Designing a minibinder against a Ysc84 domain protein

The target is a Ysc84 actin-binding domain-containing protein from Rhodospirillales.

Target sequence: MAKRTYVALGAAGLLALISGTQHAQAASATEIEKEVDAAVKICEASVAGCEAVADKAKGMLVFPEVTKAGLGVGGSYGVGALRVDDTTEGYYSTTAASIGLQAGAEKHSEIYMFLTDQALADFRASDGWKVGGDASVAVIDDGAAKNLDTFTSKHPVVVFVYGEQGLMGSLSVEGSKISPYTPE

Starting binder sequence: SFEEYKEMLENADPDELEEFIRDVFEYLRREHGGPVSPEDMLDAMEEVYKKKPTPAARLMYEAFKYIAENQ

Folding the sequences together gives this model.
């Protein structure tokens, strides 16, 4: 009994501490790229109108996971990437403050489609891009998805907001600020 | 009351609110990888407010705290 097994206890304690704290660090570029790829595939495969608009888009600003949380007040936040010709040009965050939120949290995806070269150029030139302020962005709902050619001809930027149940066209993106993001 | 906080927040500096919310969610993402509880949110708001105590940050933190303590 003199050795006390304290070496074994120390090893077990060390492993438990290391495993518990490191998993949820800041997003890496590799992880953002992987999530963006998955979000685009889901949109094109499962969201009405998404593939057709993506085929016409000059660029796509993809937020795979936007978290909205609050208790009467709160906000939303997500990170993503700008894709042009299947190449990532940069990483971005989306942020909005919200007043009057229902209690709880939810997650959804957002893909902004720049339908003209001018709209894409205006985004690239922005220093913090405010949805609704710096650019008019039209949210694709089920009605717009049924008349897509007419709808997209009127709007140089559209957004697909979607989750597991499909389009979430009633969610507002107005007031969101899109800012450059530096991954780890 | 909540309605009083709502009115004050609607008049707060929107850039300060956005900055506060961004910093809160960045704090939560670094410290938590999973679901966000009201307690987690309140702790994050407190820590972010301590680092940058703007008027909008104070209002948002105090409003959230009021709601959480009165449910």

All structures and binding changes described here are computed predictions, not experimental observations.

Trial 1. Do the binder substitutions L17Q and E26R help or harm binding?

Result: Neither, really, by prediction, so the starting design remains the parent. Both positions lie in helix 2. Gln17, like the leucine, only grazes the target. Arg26 touches and hydrogen-bonds to target Tyr77 just as the glutamate did, which suggests that this contact needs no particular charge.

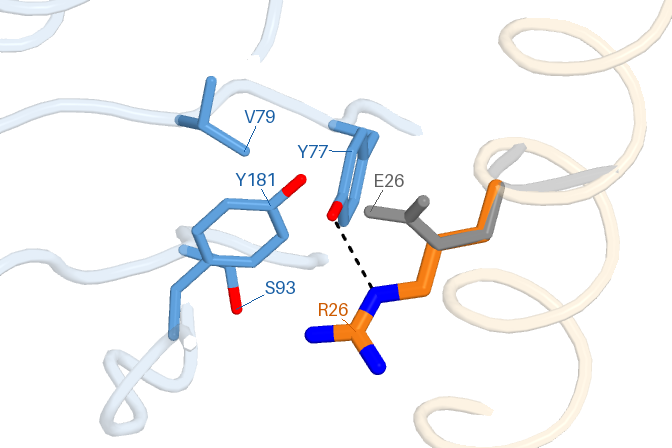
E26R beside target Tyr77, Val79, Ser93 and Tyr181, with the old side chain gray, the new one orange and target residues blue. Here and below, any dashes link polar atoms that lie close in one sampled model; the text follows the consensus of the predictions, so the two can differ.

Trial 2. Are L17R and R29N likely to reinforce the interaction?

Result: No, they likely undermine it severely, and the parent stays. The variant cannot be placed reliably on the target. In the parent, Leu17 brushes target Ala97, while Arg29, also in helix 2, lightly touches the target's Ala24 to Ala27 loop, Tyr77, Val79 and Tyr181. Such faint contacts do not explain the loss, and either substitution could be responsible.

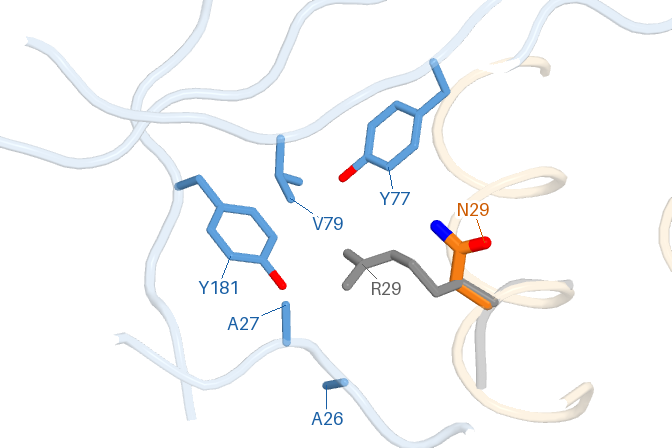
R29N, overlaid on the parent's pose, near target Ala26, Ala27, Tyr77, Val79 and Tyr181.

Trial 3. How do R22K and H32Y change affinity for the target?

Result: They probably leave it unchanged, and neither is kept. Lys22 in helix 2 rests against target Tyr77 and Thr95, as the arginine did, one long, positive side chain standing in for another. Position 32 is in a loop and makes no lasting target contact as histidine or tyrosine.

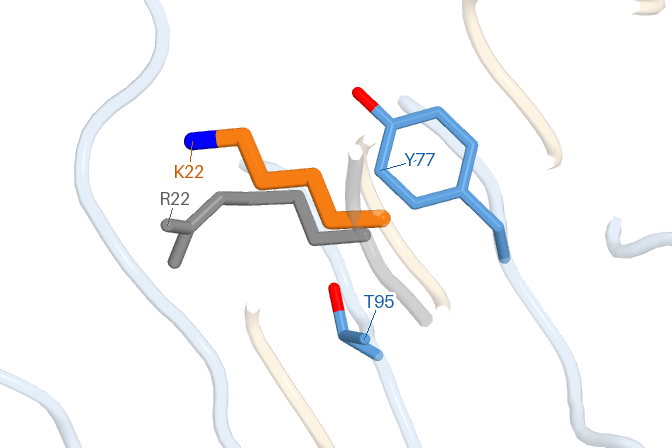
R22K beside target Tyr77 and Thr95.

Trial 4. Is pairing R22K with R29E harmful or helpful?

Result: Very harmful, according to the prediction, so the parent stands. No dependable binding arrangement emerges. Since Lys22 is tolerated in trial 3, suspicion falls on Glu29, which shortens the side chain and reverses its charge. The binder's Arg29 may matter more than its light contacts imply.

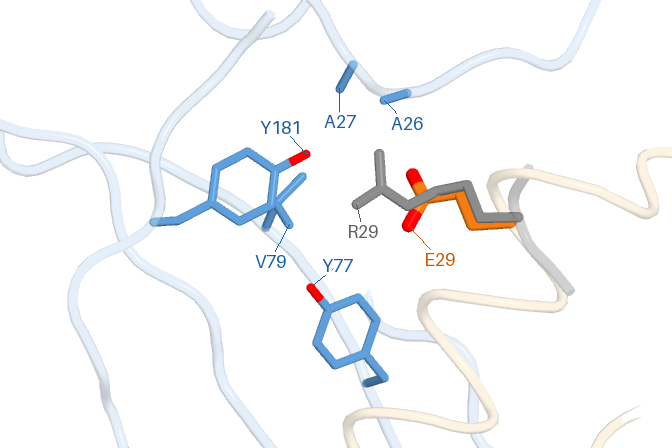
R29E, overlaid on the parent's pose, near target Ala26, Ala27, Tyr77, Val79 and Tyr181.

Trial 5. Do P14E and I67Q make the binder bind the target better?

Result: Yes, predicted binding goes up, and this variant becomes the parent. Pro14 in helix 2 has no stable target contact, whereas the negative Glu14 forms a salt bridge with the target's positive Lys130. In helix 4, Ile67 lies against target Leu71 and Gly72, and the more polar Gln67 keeps only the Leu71 contact. The salt bridge is a tempting explanation, but this trial cannot divide the credit.

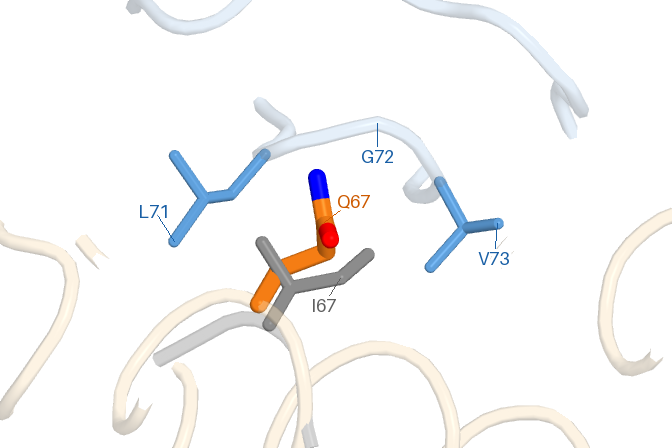
I67Q beside target Leu71, Gly72 and Val73.

Trial 6. Do F25H and R29Y help or harm binding?

Result: They are predicted to harm it greatly and are dropped. Phe25 in helix 2 spreads across the target's strands, touching Thr67, Ala69, Gly75, Ser76 and Tyr77. The smaller, more polar histidine retains only Tyr77. Tyr29 also settles against Tyr77, giving up the arginine's contact with target Ala27 and its hydrogen bond to Tyr181. Both the uncovered strand surface and the lost hydrogen bond could contribute.

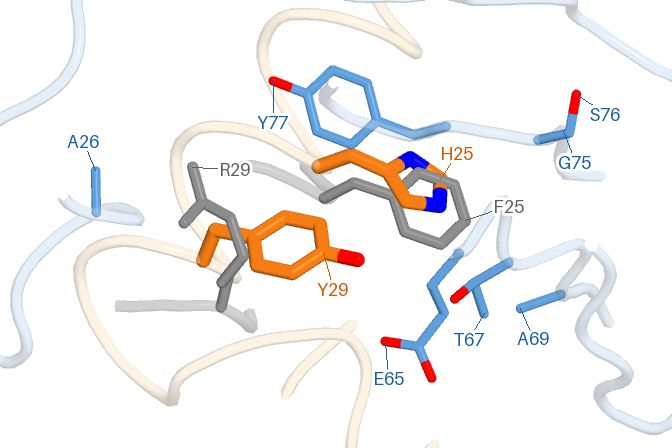
F25H and R29Y near target Ala26, Glu65, Thr67, Ala69, Gly75, Ser76 and Tyr77.

Trial 7. Is the interaction likely to be reinforced by R30N and M41L?

Result: No, it is likely left as is, and the parent is retained. In helix 2, Asn30 trades the arginine's salt bridge with target Glu184 for a contact with Ala24. Leu41 in helix 3 meets target Ala69 as the methionine did. The salt bridge seems dispensable, and either hydrophobic side chain appears to suit the alanine.

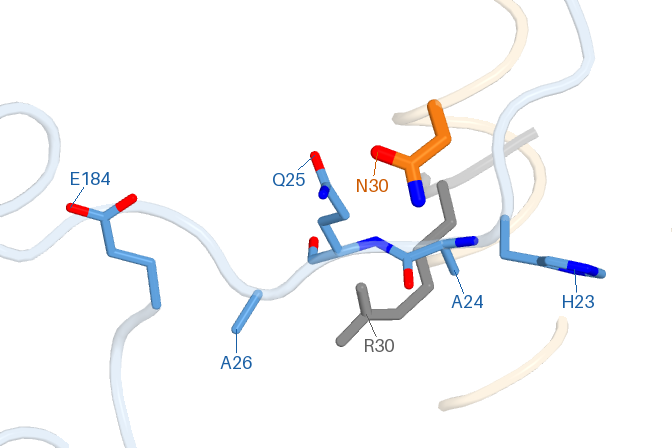
R30N near target His23, Ala24, Gln25, Ala26 and Glu184.

Trial 8. What do L17I and Q67L do to affinity?

Result: They probably lower it, so neither is carried forward. Ile17 skims target Ala97 just as the leucine did. Leu67 keeps the contact with target Leu71 and regains Gly72, much like the original isoleucine, so the contacts alone do not account for the decline. Position 67 may favor a neutral polar side chain, or the branching of Ile17 close to the backbone may suit its helix less well.

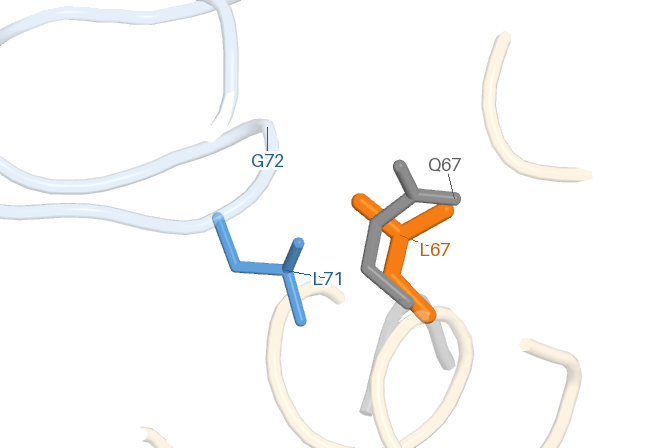
Q67L beside target Leu71 and Gly72.

Trial 9. Are A63I and F64L harmful or helpful?

Result: Harmful, the model suggests, and the parent stays. Both sit in helix 4, facing the target loop around Val73. Ile63 keeps the alanine's contact with Val73 and reaches target Ile99, while Leu64 holds Leu71 and Val73 but loses the phenylalanine's contact with Gly70. Elsewhere, the binder's Phe2 shifts from Val73 to Ile99, and its Glu18 loses a salt bridge with Lys130. Redistributing the bulk may disturb the fit, even though both new residues are hydrophobic.

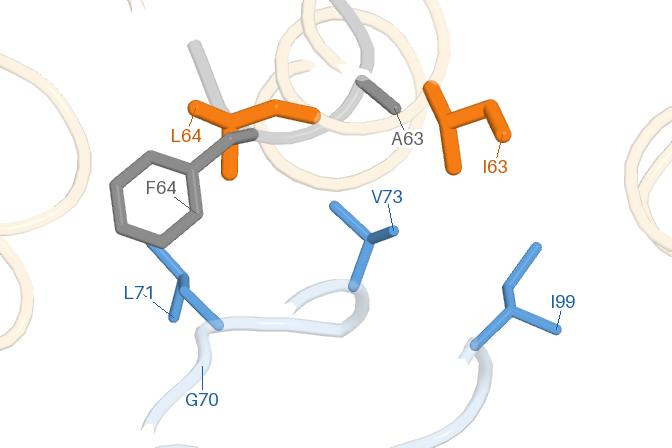
F64L and A63I near target Gly70, Leu71, Val73 and Ile99.

Trial 10. Does the binder hold the target better with P35L and V36P?

Result: Yes, modelled binding improves, and this variant is the new parent. These positions are in the loop after helix 2, where Pro35 makes no persistent contact and Val36 only grazes target Ala69. Leu35 now lies along the target strand at Ala105, Glu106 and Lys107, and Pro36 sits against Thr67 and Ala105. Leucine can lean on the carbon portions of charged side chains, and proline may steady the loop. Together they widen the interface, which plausibly explains the gain.

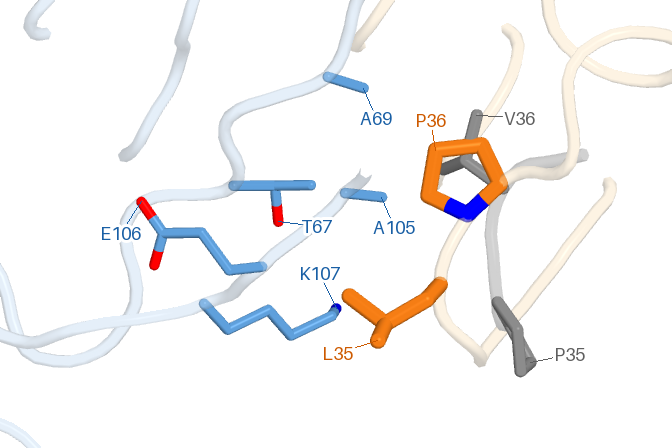
P35L and V36P near target Thr67, Ala69, Ala105, Glu106 and Lys107.

Trial 11. Do R22S and E26R help or harm binding?

Result: Neither, in the model, and the parent is unchanged. The small Ser22 still touches target Tyr77, and Arg26 again preserves the hydrogen bond to it. Nearby, the binder's Arg29 gains a hydrogen bond to the backbone of target Glu65, while its Arg30 loses the Glu184 salt bridge. Positions 22 and 26 seem to accept quite different polar residues.

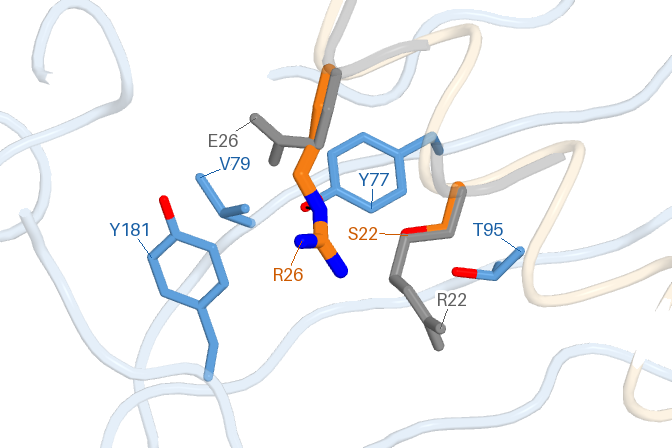
E26R and R22S near target Tyr77, Val79, Thr95 and Tyr181.

Trial 12. Are L17F and E18S likely to strengthen the interaction?

Result: No, they likely weaken it sharply and are discarded. Phe17 makes fuller contact with target Ala97 than the leucine did. Its helix 2 neighbor Ser18 only brushes Thr95, losing the glutamate's salt bridge with target Lys130 and its contact with Lys177. Removing a negative charge near these lysines is a plausible cause, though the bulky ring at position 17 may also contribute.

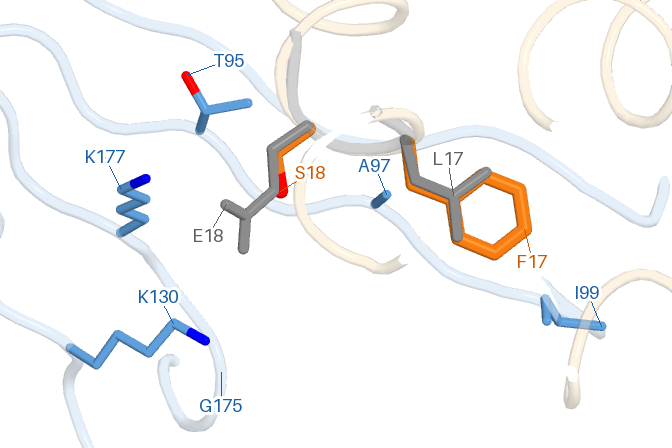
E18S and L17F near target Thr95, Ala97, Ile99, Lys130, Gly175 and Lys177.

Trial 13. How do L9E and E26Q change affinity?

Result: They probably reduce it, so the parent is kept. Gln26 maintains the hydrogen bond to target Tyr77, as glutamate and arginine do. Glu9 in helix 1 still touches target Ile99, but puts a charge where leucine offered a hydrophobic partner, making it the likelier cause. The binder also loses the contacts of Phe2 with target Val73 and Arg30 with target Glu184.

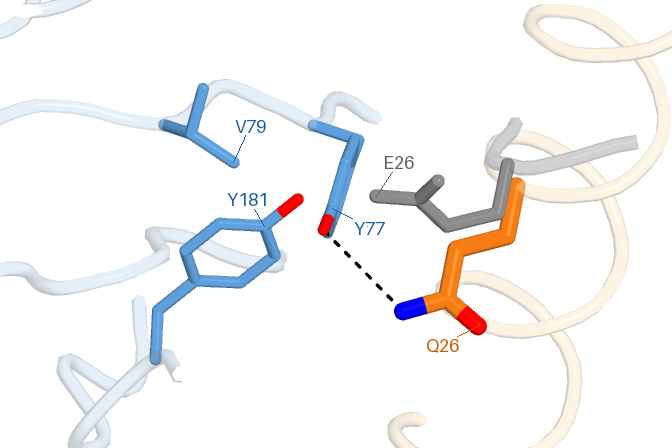
E26Q near target Tyr77, Val79 and Tyr181.

Trial 14. Is the combination of R30Q and L35I harmful or helpful?

Result: Neither, as computed, and it is not adopted. Gln30 gives up the salt bridge with target Glu184, instead touching Ala24 and Gln25 and hydrogen-bonding to the Gln25 backbone. Ile35 covers target Ala105 to Lys107 just as the leucine does, so either hydrophobic shape seems to serve there.

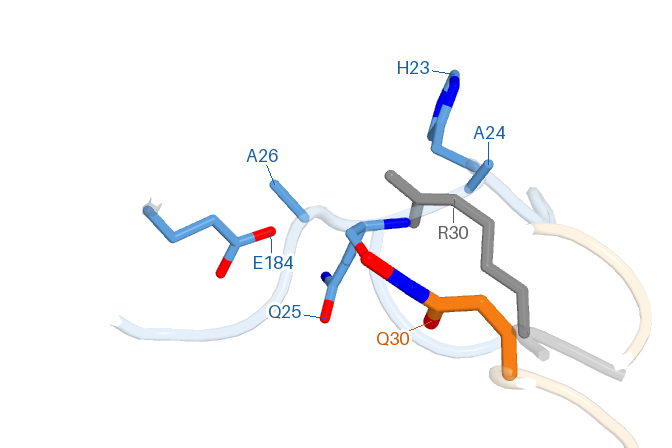
R30Q near target His23, Ala24, Gln25, Ala26 and Glu184.

Trial 15. Do F25K and Q67R make the binder bind better?

Result: No, it is predicted to bind far worse, and the parent remains. The model finds no convincing placement for the variant. Lys25 replaces the ring covering the target's strands with a flexible, charged chain, and Arg67 puts a charge at the position that meets target Leu71. The loss of Phe25 echoes trial 6, although here too a second substitution could share the blame.

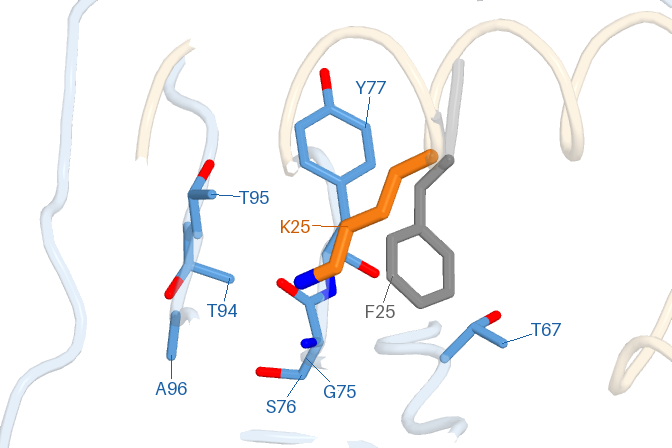
F25K, overlaid on the parent's pose, near target Thr67, Gly75, Ser76, Tyr77, Thr94, Thr95 and Ala96.

Trial 16. Do E14V and R30K help or harm binding?

Result: No real difference is predicted, and the parent stays. Val14 only grazes target Lys130 and Lys30 only grazes target Glu184, so both salt bridges disappear at no evident cost. This suggests that the gain in trial 5 may owe more to Gln67, or to removing Pro14, than to the charge of Glu14.

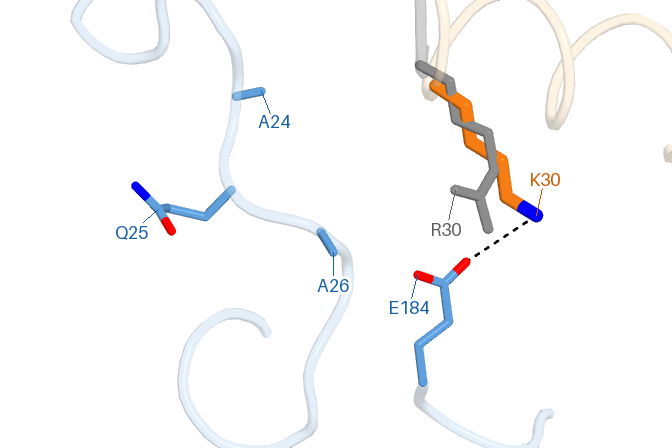
R30K near target Ala24, Gln25, Ala26 and Glu184.

Trial 17. Is the interaction likely to be reinforced by E10K and R30K?

Result: No, it likely stays as it is, and neither substitution is kept. Position 10 in helix 1 makes only glancing contact with target Ile99 whichever charge it carries. Lys30 has no lasting target contact here, again suggesting that the salt bridge with Glu184 adds little.

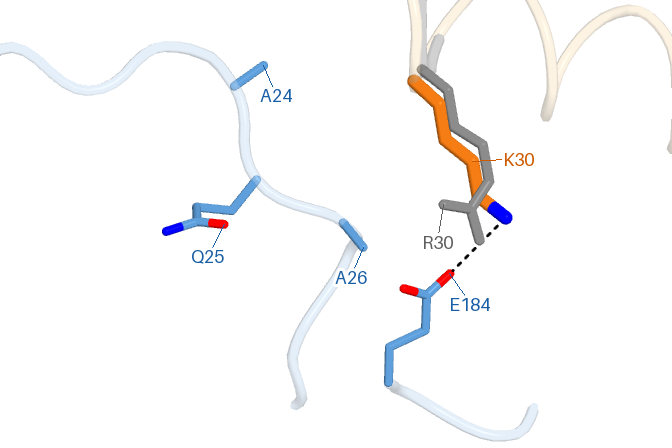
R30K near target Ala24, Gln25, Ala26 and Glu184.

The best design overall comes from trial 10 and carries P14E, P35L, V36P and I67Q. It is predicted to bind far better than the starting design, and its interface is modelled with confidence.

Final binder sequence: SFEEYKEMLENADEDELEEFIRDVFEYLRREHGGLPSPEDMLDAMEEVYKKKPTPAARLMYEAFKYQAENQ

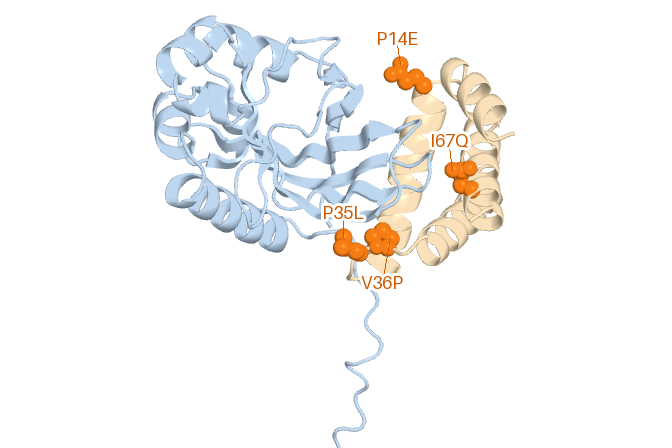
The final complex, with the target pale blue, the binder pale orange and side chains that differ from the start as orange spheres.

The predictions favor a binder that covers this target's strands and adjoining loops with hydrophobic side chains, although every substitution is tested in a pair, so preferences at single positions are inferences. At the center, an aromatic Phe25 spans the target surface from Thr67 to Tyr77, with the binder's Ile21 and Met41 alongside. Binder Phe2, Met60, a small Ala63 and an aromatic Phe64 meet the target loop around Val73, and Leu9 gives target Ile99 a nonpolar partner. Leucine or isoleucine at binder position 35, with Pro36, extends the coverage to target Ala105 through Lys107.

Among the binder's polar residues, the predictions favor a negative Glu18 near target Lys130 and Lys177, a long, positive Arg29 by the target's Ala24 to Ala27 loop, and a neutral Gln67 beside target Leu71. Binder positions 10, 14, 22, 26, 30 and 32 appear more forgiving. The changes to avoid are polar or charged replacements for Phe25, a negative charge at position 9, loss of Glu18 or Arg29, arginine or phenylalanine at position 17, and shifting bulk from position 64 to 63.